# Fitting a helical minibinder to a Betabaculovirus ORF98 protein

A surface that mixes charged and greasy side chains poses an awkward chemical problem. A binder has to cover the hydrocarbon without stranding a charge away from water. This site, on the ORF98 protein of a Betabaculovirus, was such a surface, with aromatic rings and leucines set among lysines and arginines.

The target sequence, possibly a single domain of the protein: MDDCVEIFGYTDCDDVYAFIKKVTKVLDLDYKDVVKATYKGNGILVKLISAQKVNQWERKSRDSRITLADLGYDRNDKIKIFAAAPTKYKLLLHTVRNALPNFKYIWISKRGVMARRGSRTQIHLIKDDKDIKYLSFY

The starting design, an 83-residue minibinder: SEDSEDRARFYFLSAFADIAFEVVKELFKKLGIKELTKKNFKLLKKLAKKELKDLIKLIPKKDKKEVERIIDKVIKKVHKEIQ

Here is the predicted structure of the unmutated complex.
């Protein structure tokens, strides 16, 4: 899981590998990084050769901000690459963002959802709804 | 930030797709469906939406069309995998 990314932006993708190849060309990434890929209904789960490559793929996506039009399609939907995360933490992230709007920084880690109110403030680990309830009072 | 907002949205839709896959897989088993006809597809979609109603309520109005497409794709993917 720590060597996987998800690619979002093309829900009607017929040929997953052809699409990924186009994405790597436009983002100046190496298609040889790809071990395997599978379509998940809203995005493509891609296993890469290492966890280090996950960081590279995320960074290139964030910095380049490409669309389907950049790949030659007649659509301008955003293409985004994010590190894969457990389903449980993806749902928890949603809940935390809605329940704790005073926390400026909220992200997923191996241990759960991390949150802090601002720069140079305490980082809190949120594993479940009990942790959310506690932080909502304080 | 825009990137943080996009991550949250896509992660939630991704989690929805994961859960929808398990829900639809159980529906295929429970109903004994092997062939994907227009009638069976319609039934599966109806029942899947019923099972997923609490999650669907959490999805913004602007993403409801995407949720419909995800369920369609998940039904087709599950059918392909049980063949």
């Amino acid at each position: 899981m720590d060597d996987c990314v998800e690619i979002f932006g093309y829900t009607d993708c017929d040929d997953v590998y052809a699409f990924i190849k186009k994405v790597t060309k436009v983002l100046d990434l190496d298609y040889k990084d790809v071990v395997k890929a599978t379509y998940k209904g809203n995005g493509i789960l891609v296993k890469l050769i290492s966890a280090q490559k996950v960081n590279q793929w995320e960074r290139k996506s964030r910095d380049s901000r490409i669309t389907l039009a950049d790949l030659g399609y007649d659509r301008n939907d955003k293409i985004k690459i994010f590190a894969a995360a457990p389903t449980k933490y993806k749902l928890l992230l949603h809940t935390v963002r809605n329940a704790l709007p005073n926390f400026k920084y909220i992200w997923i880690s191996k241990r759960g959802v991390m949150a802090r109110r601002g720069s140079r403030t305490q980082i809190h680990l949120i594993k479940d709804d009990k942790d959310i309830k506690y932080l909502s009072f304080y | 930030s825009e990137d943080s907002e996009d991550r949250a949205r896509f992660y939630f839709l991704s989690a929805f797709a994961d859960i929808a896959f398990e829900v639809v897989k159980e529906l295929f088993k429970k109903l004994g469906i092997k062939e994907l006809t227009k009638k069976n597809f319609k039934l599966l979609k109806k029942l899947a939406k019923k099972e997923l109603k609490d999650l669907i309520k959490l999805i913004p109005k602007k993403d409801k069309k995407e949720v419909e497409r995800i369920i369609d794709k998940v039904i087709k993917k599950v059918h392909k995998e049980i063949q």

The binder laid helix 1 across the target's strands and a neighbouring helix, while helix 3 met the loops at one side. A script chose the mutations, applying each to the running best. All structures and effects on binding described here were computed, not measured.

## The tip of helix 1 and the flank of helix 3

The first design carried D3Y, near the start of helix 1. The binder's aspartate had rested against target R62 and formed a salt bridge with K80. Predicted affinity was similar to that of the starting design. Tyrosine kept R62 and reached the target's F82 but gave up the salt bridge, plausibly an even trade of charge pairing for packing.

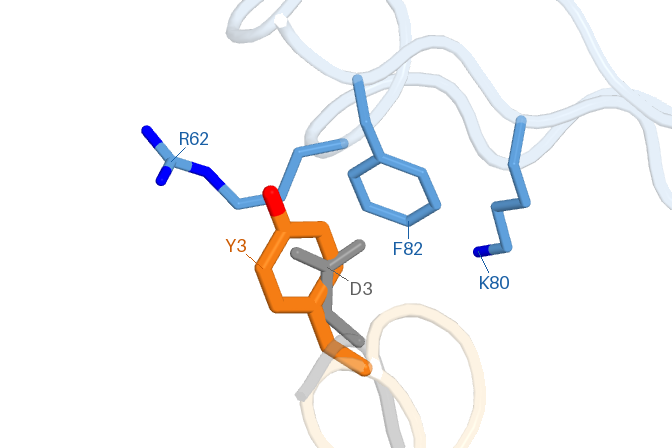
D3Y beside target R62, K80 and F82, with the old side chain in gray, the new one in orange and target residues in blue. These views use one predicted model apiece and draw its polar contacts as dashes; the description keeps to bonds found in a majority of the models.

On helix 3, R69K replaced an arginine that only grazed the target's T11. The mutation appeared inconsequential for predicted binding. Lysine preserved the charge and found no lasting partner, but there had been little to lose.

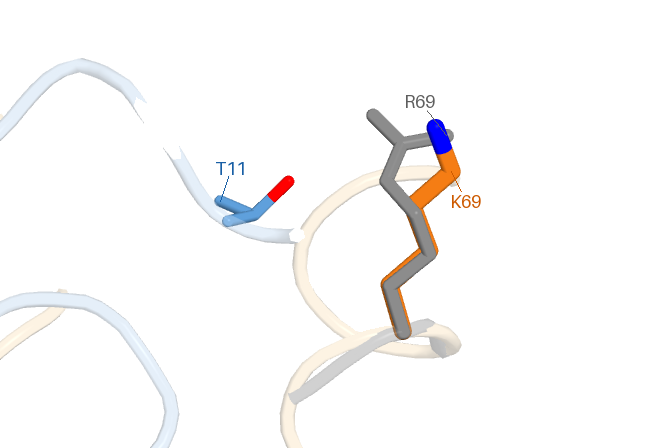
R69K near target T11.

Further along that helix, K77E reversed the charge of a lysine that hydrogen-bonded to the backbone of target Y39. Computed affinity was maintained. Glutamate bonded to the backbone of target G41 instead, and the salt bridge from binder K73 to target D12 disappeared. A backbone offers both donors and acceptors, which may explain why either charge fitted.

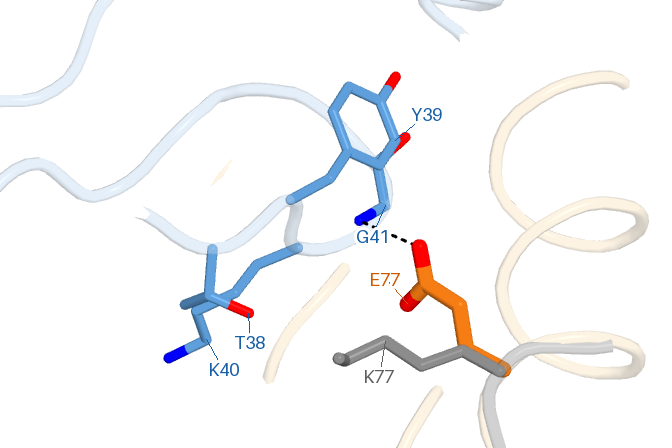
K77E alongside target T38, Y39, K40 and G41.

## The contact face of helix 1

S14G removed a serine that hydrogen-bonded to the target's E6, K40 and K90 and lay against F8. In the model, this had no appreciable effect on binding. Glycine merely brushed target G41 and N42, but binder A17 and D18 picked up contacts with G41, and binder Y11 with F8. These may have compensated for the missing hydroxyl.

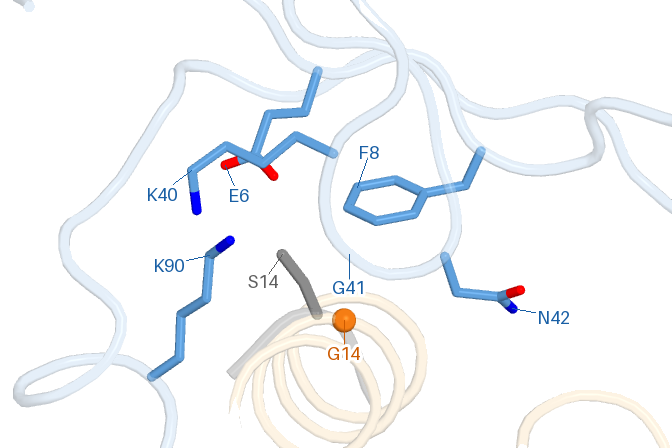
S14G among target E6, F8, K40, G41, N42 and K90.

I19L rearranged the branching of a binder side chain that sat against target T87 and L91. The variant's predicted affinity was close to that of the running best. Leucine covered the same residues, suggesting that the exact shape of this hydrocarbon mattered little.

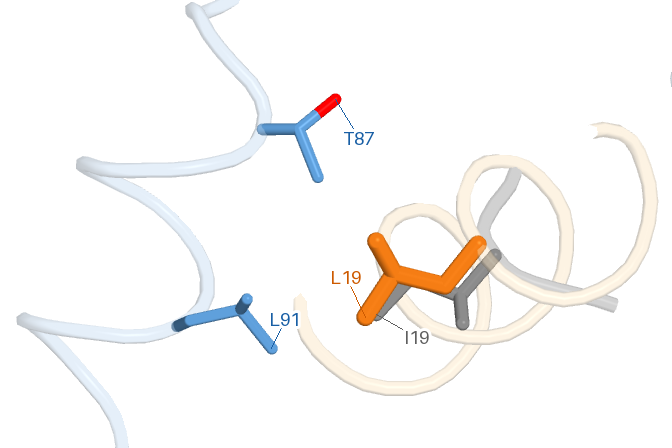
I19L next to target T87 and L91.

Next came R7E. The binder's arginine had paired with target E58 while leaning on F82. The reversal appeared neutral for modelled binding. Glutamate still touched F82, and although the E58 salt bridge was gone, small packing gains turned up elsewhere, including binder Y11 against target A85. The arginine's charge was apparently dispensable.

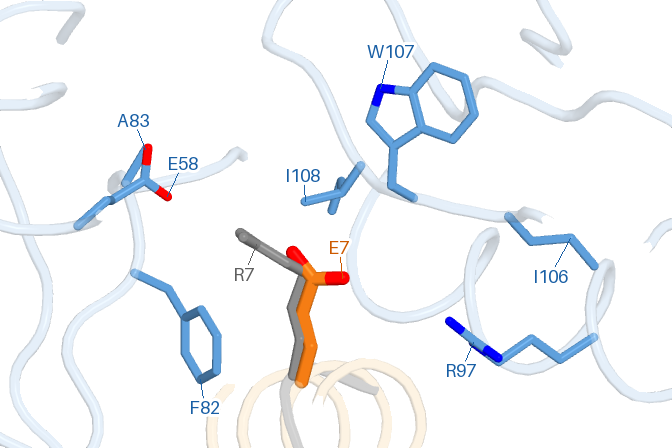
R7E with target E58, F82, W107 and I108.

D6A trimmed away a binder carboxylate that formed salt bridges with target K78 and K80. Expected affinity held level with the running best. Alanine only skimmed target K80 and F82. Salt bridges near the edge of an interface compete with water, so these may have been worth little. After this design, the starting sequence was still the running best.

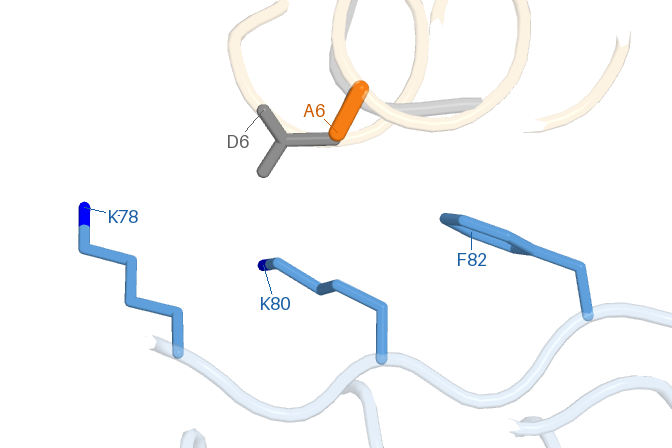
D6A near target K78, K80 and F82.

## The target's helix and the loop around N42

F12L changed a binder phenylalanine that lay against L91 and H94 on the target's helix. The mutation was predicted to improve binding, and it was carried forward into the new running best. Leucine kept only H94, and binder I19 also lost touch with L91, while binder D18 gained a salt bridge to target K90. The smaller side chain may have let the helices settle more comfortably, though the contacts alone did not establish why less packing should help.

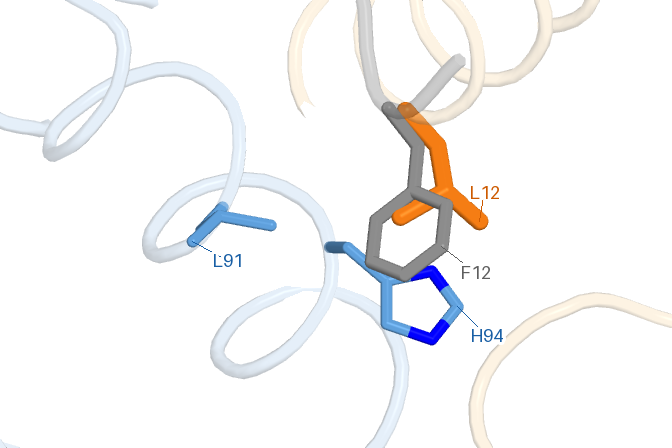
F12L beside target L91 and H94.

One turn along, A15P replaced a binder alanine nestled against target K90 and L91. Predicted affinity was far lower, and the model could no longer place the binder with confidence. That left no contacts to interpret. Proline lacks the backbone NH that a helix needs for hydrogen bonding, so it probably distorted helix 1 in the middle of the binding face.

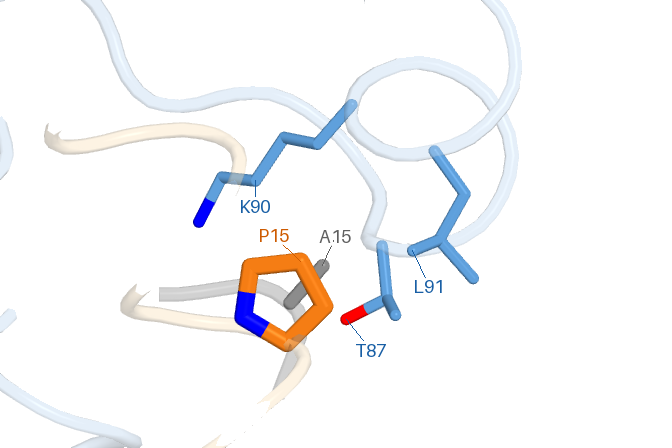
A15P with target T87, K90 and L91.

On helix 3, E66D shortened a glutamate that had only a glancing contact with target N42. This appeared to make no real difference to computed binding. Aspartate made no consistent contact, as might be expected of a shorter residue at the fringe.

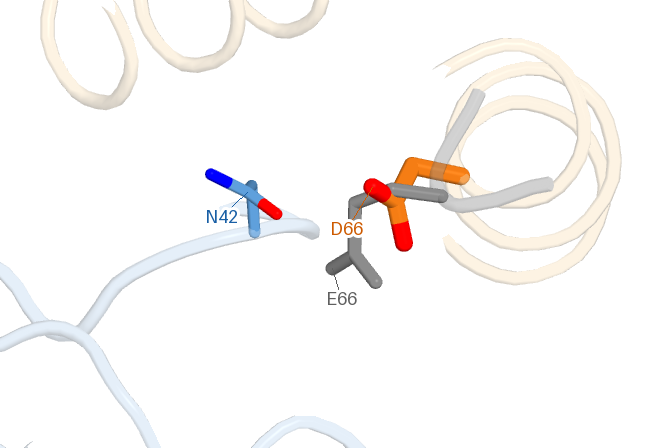
E66D near target N42.

S14Y put a large ring in place of the binder serine, which in the running best bonded to target E6 and K90 and touched F8. Modelled affinity stayed about where it was. Tyrosine spread across target E6, F8, K40, N42 and G43, with a backbone hydrogen bond to N42. Binder D18, however, lost its hold on target T87 and K90, perhaps cancelling the gain.

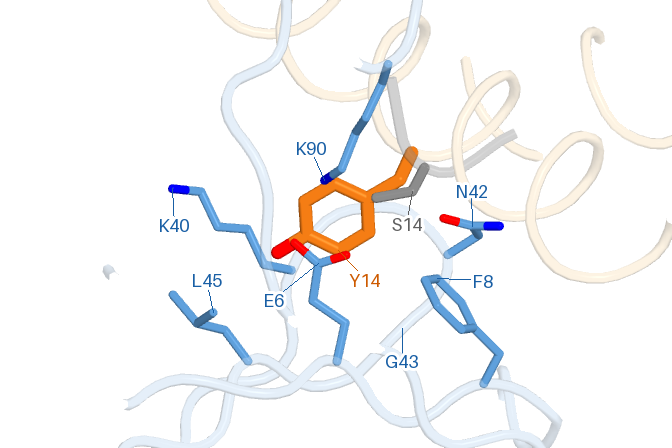
S14Y among target E6, F8, K40, N42, G43 and K90.

## Helix 1 over the target's strands

D3N neutralized the binder aspartate that met target R62 and K80. The calculation showed essentially no effect on binding. Asparagine kept R62, added F82 and replaced the K80 salt bridge with a hydrogen bond. As with tyrosine, position 3 seemed to manage without a negative charge.

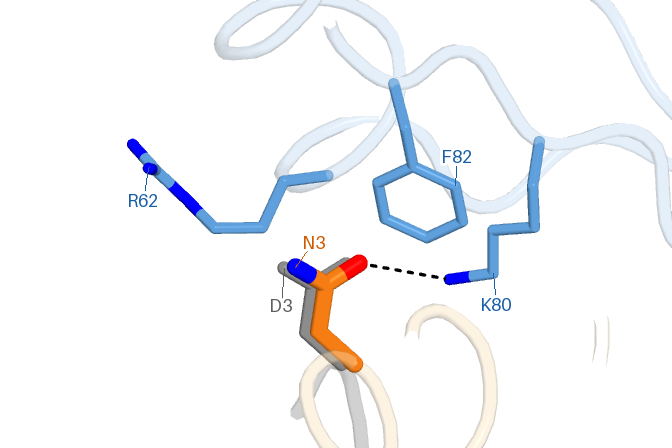
D3N beside target R62, K80 and F82.

S14L exchanged the binder's serine, with its bonds to target E6 and K90 and its contact with F8, for a purely nonpolar side chain. Predicted affinity was far below that of the running best. Leucine pressed against target E6, F8, N42 and K90, and at the tip of the helix, binder E2 and D3 lost their salt bridges to target K78 and K80.

Size alone could not explain this, since tyrosine had been tolerated, and neither could the lost hydroxyl, since glycine had been too. Leucine may have shielded the target's E6 and K90 from water, whereas glycine left room and tyrosine could lie toward the loop.

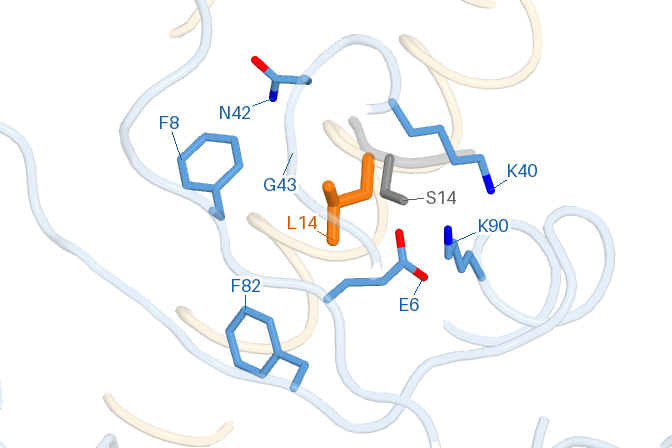
S14L among target E6, F8, N42 and K90.

Y11W enlarged a central binder residue. The tyrosine had packed against target F82, K90, L93 and I108 and hydrogen-bonded to the backbone of A83. The mutation appeared detrimental to predicted binding. Tryptophan kept that packing and added target F8 and A85, but it lost the A83 bond. Binder S14 also let go of target E6, and binder D18 of T87 and K90. The larger ring probably disturbed these polar contacts more than its extra surface could repay.

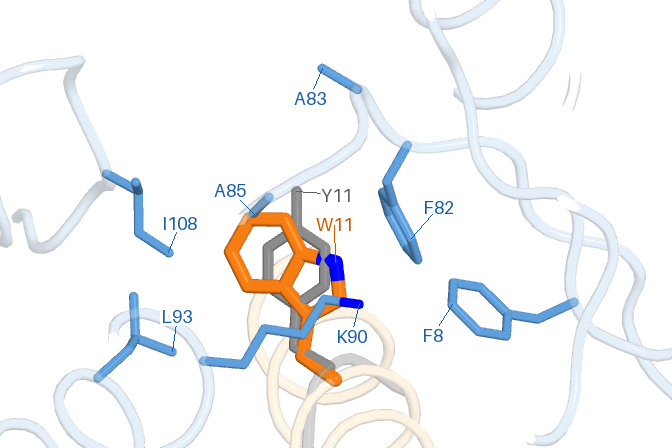
Y11W surrounded by target F8, F82, A83, A85, K90, L93 and I108.

L13Y altered a binder leucine that scarcely reached target N42. Computed affinity was essentially unchanged. Tyrosine was just as loosely engaged, so the position probably pointed too far from the target to use a ring. Nearby, binder S14 and A17 gained contacts with target G41, while binder D18 lost those with T87 and K90.

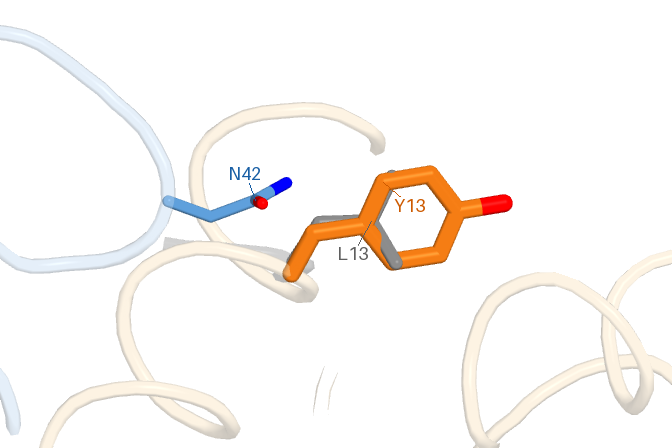
L13Y near target N42.

## Helix 1 between the target's strands and helix

R7Y replaced the binder arginine that paired with target E58 and leaned on F82. The model indicated improved binding, and this design became the running best, carrying both F12L and R7Y. Tyrosine kept F82, extended to target L93 and W107, and hydrogen-bonded to the backbone of I108. The likely advantage was a ring that covered nonpolar surface while its hydroxyl found a fixed partner, a combination neither arginine nor glutamate had achieved.

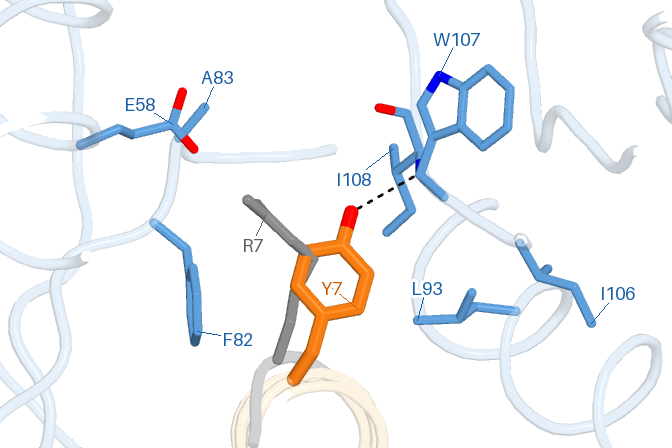
R7Y with target E58, F82, L93, W107 and I108.

A15Y introduced a ring where the binder's alanine met target K90 and L91. The variant had lower predicted affinity than the running best. Tyrosine touched both residues and target T87 as well, but binder I19 lost T87 and binder K73 lost target G41. The ring may have acted as a wedge in a space suited to a methyl group.

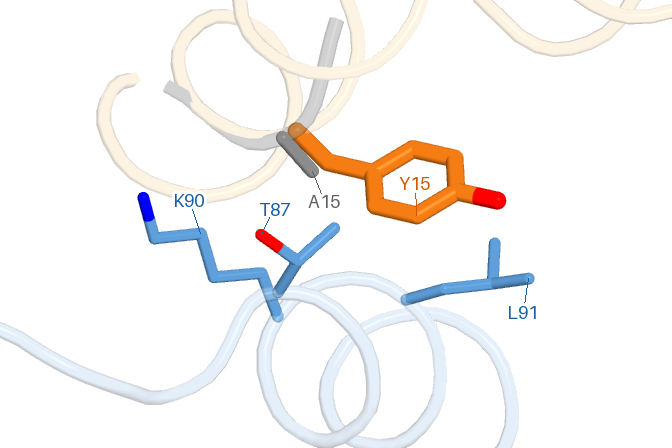
A15Y against target T87, K90 and L91.

A8T added a branch and a hydroxyl to a binder alanine that rested on target R97. This appeared immaterial to modelled binding. Threonine lay against target H94 instead, seemingly swapping one modest contact for another.

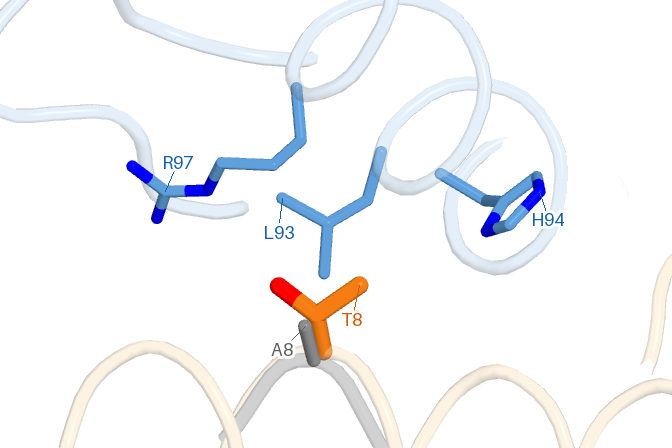
A8T near target L93, H94 and R97.

Y7Q substituted a flexible amide for the binder tyrosine that packed on target F82, L93 and W107 and bonded to the I108 backbone. Expected affinity decreased relative to the running best. Glutamine retained only F82, much like glutamate earlier. This supported the idea that tyrosine's further contacts were valuable, although it did not separate the ring's contribution from the hydroxyl's.

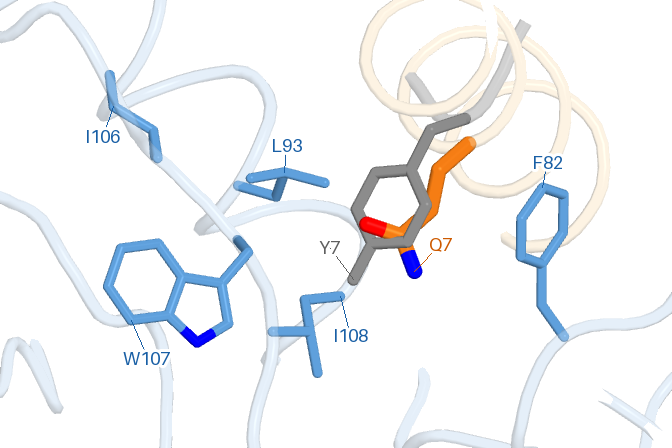
Y7Q with target F82, L93, W107 and I108.

## The whole interface

The best design overall combined F12L and R7Y. It was predicted to bind better than the starting design, with a confidently modelled interface.

Its sequence: SEDSEDYARFYLLSAFADIAFEVVKELFKKLGIKELTKKNFKLLKKLAKKELKDLIKLIPKKDKKEVERIIDKVIKKVHKEIQ

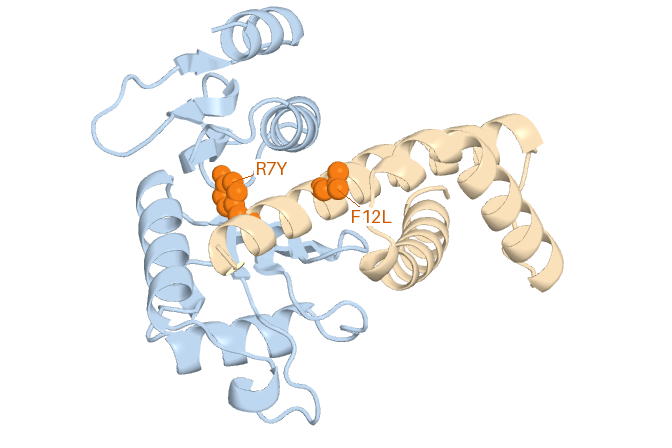
The final complex, with the target in pale blue, the binder in pale orange and the side chains changed by R7Y and F12L as orange spheres.

## What this target wants from a binder

The predictions favored an intact helix 1 carrying tyrosines at positions 7 and 11. Both rings packed against the target's F82 and L93, and each tyrosine bonded to the target backbone, Y7 at I108 and Y11 at A83. Glutamine was a poorer choice at 7, as was tryptophan at 11. Binder F10 lay alongside on target F8, K80 and F82, but was never varied.

Facing the target's helix, the predictions preferred modest side chains: leucine over phenylalanine at binder position 12, and alanine at 15, where tyrosine was worse and proline far worse. Binder position 14, next to the target's E6 and K90, accepted serine, glycine or tyrosine, but leucine was a residue to avoid.

The periphery was more forgiving. The mutations tried at binder positions 3, 6, 8, 13 and 19, and along helix 3, left predicted binding about the same, even when they removed salt bridges. What the predictions favored was a close fit along the middle of helix 1, with aromatic rings covering the target's nonpolar patch and their hydroxyls in reach of its backbone.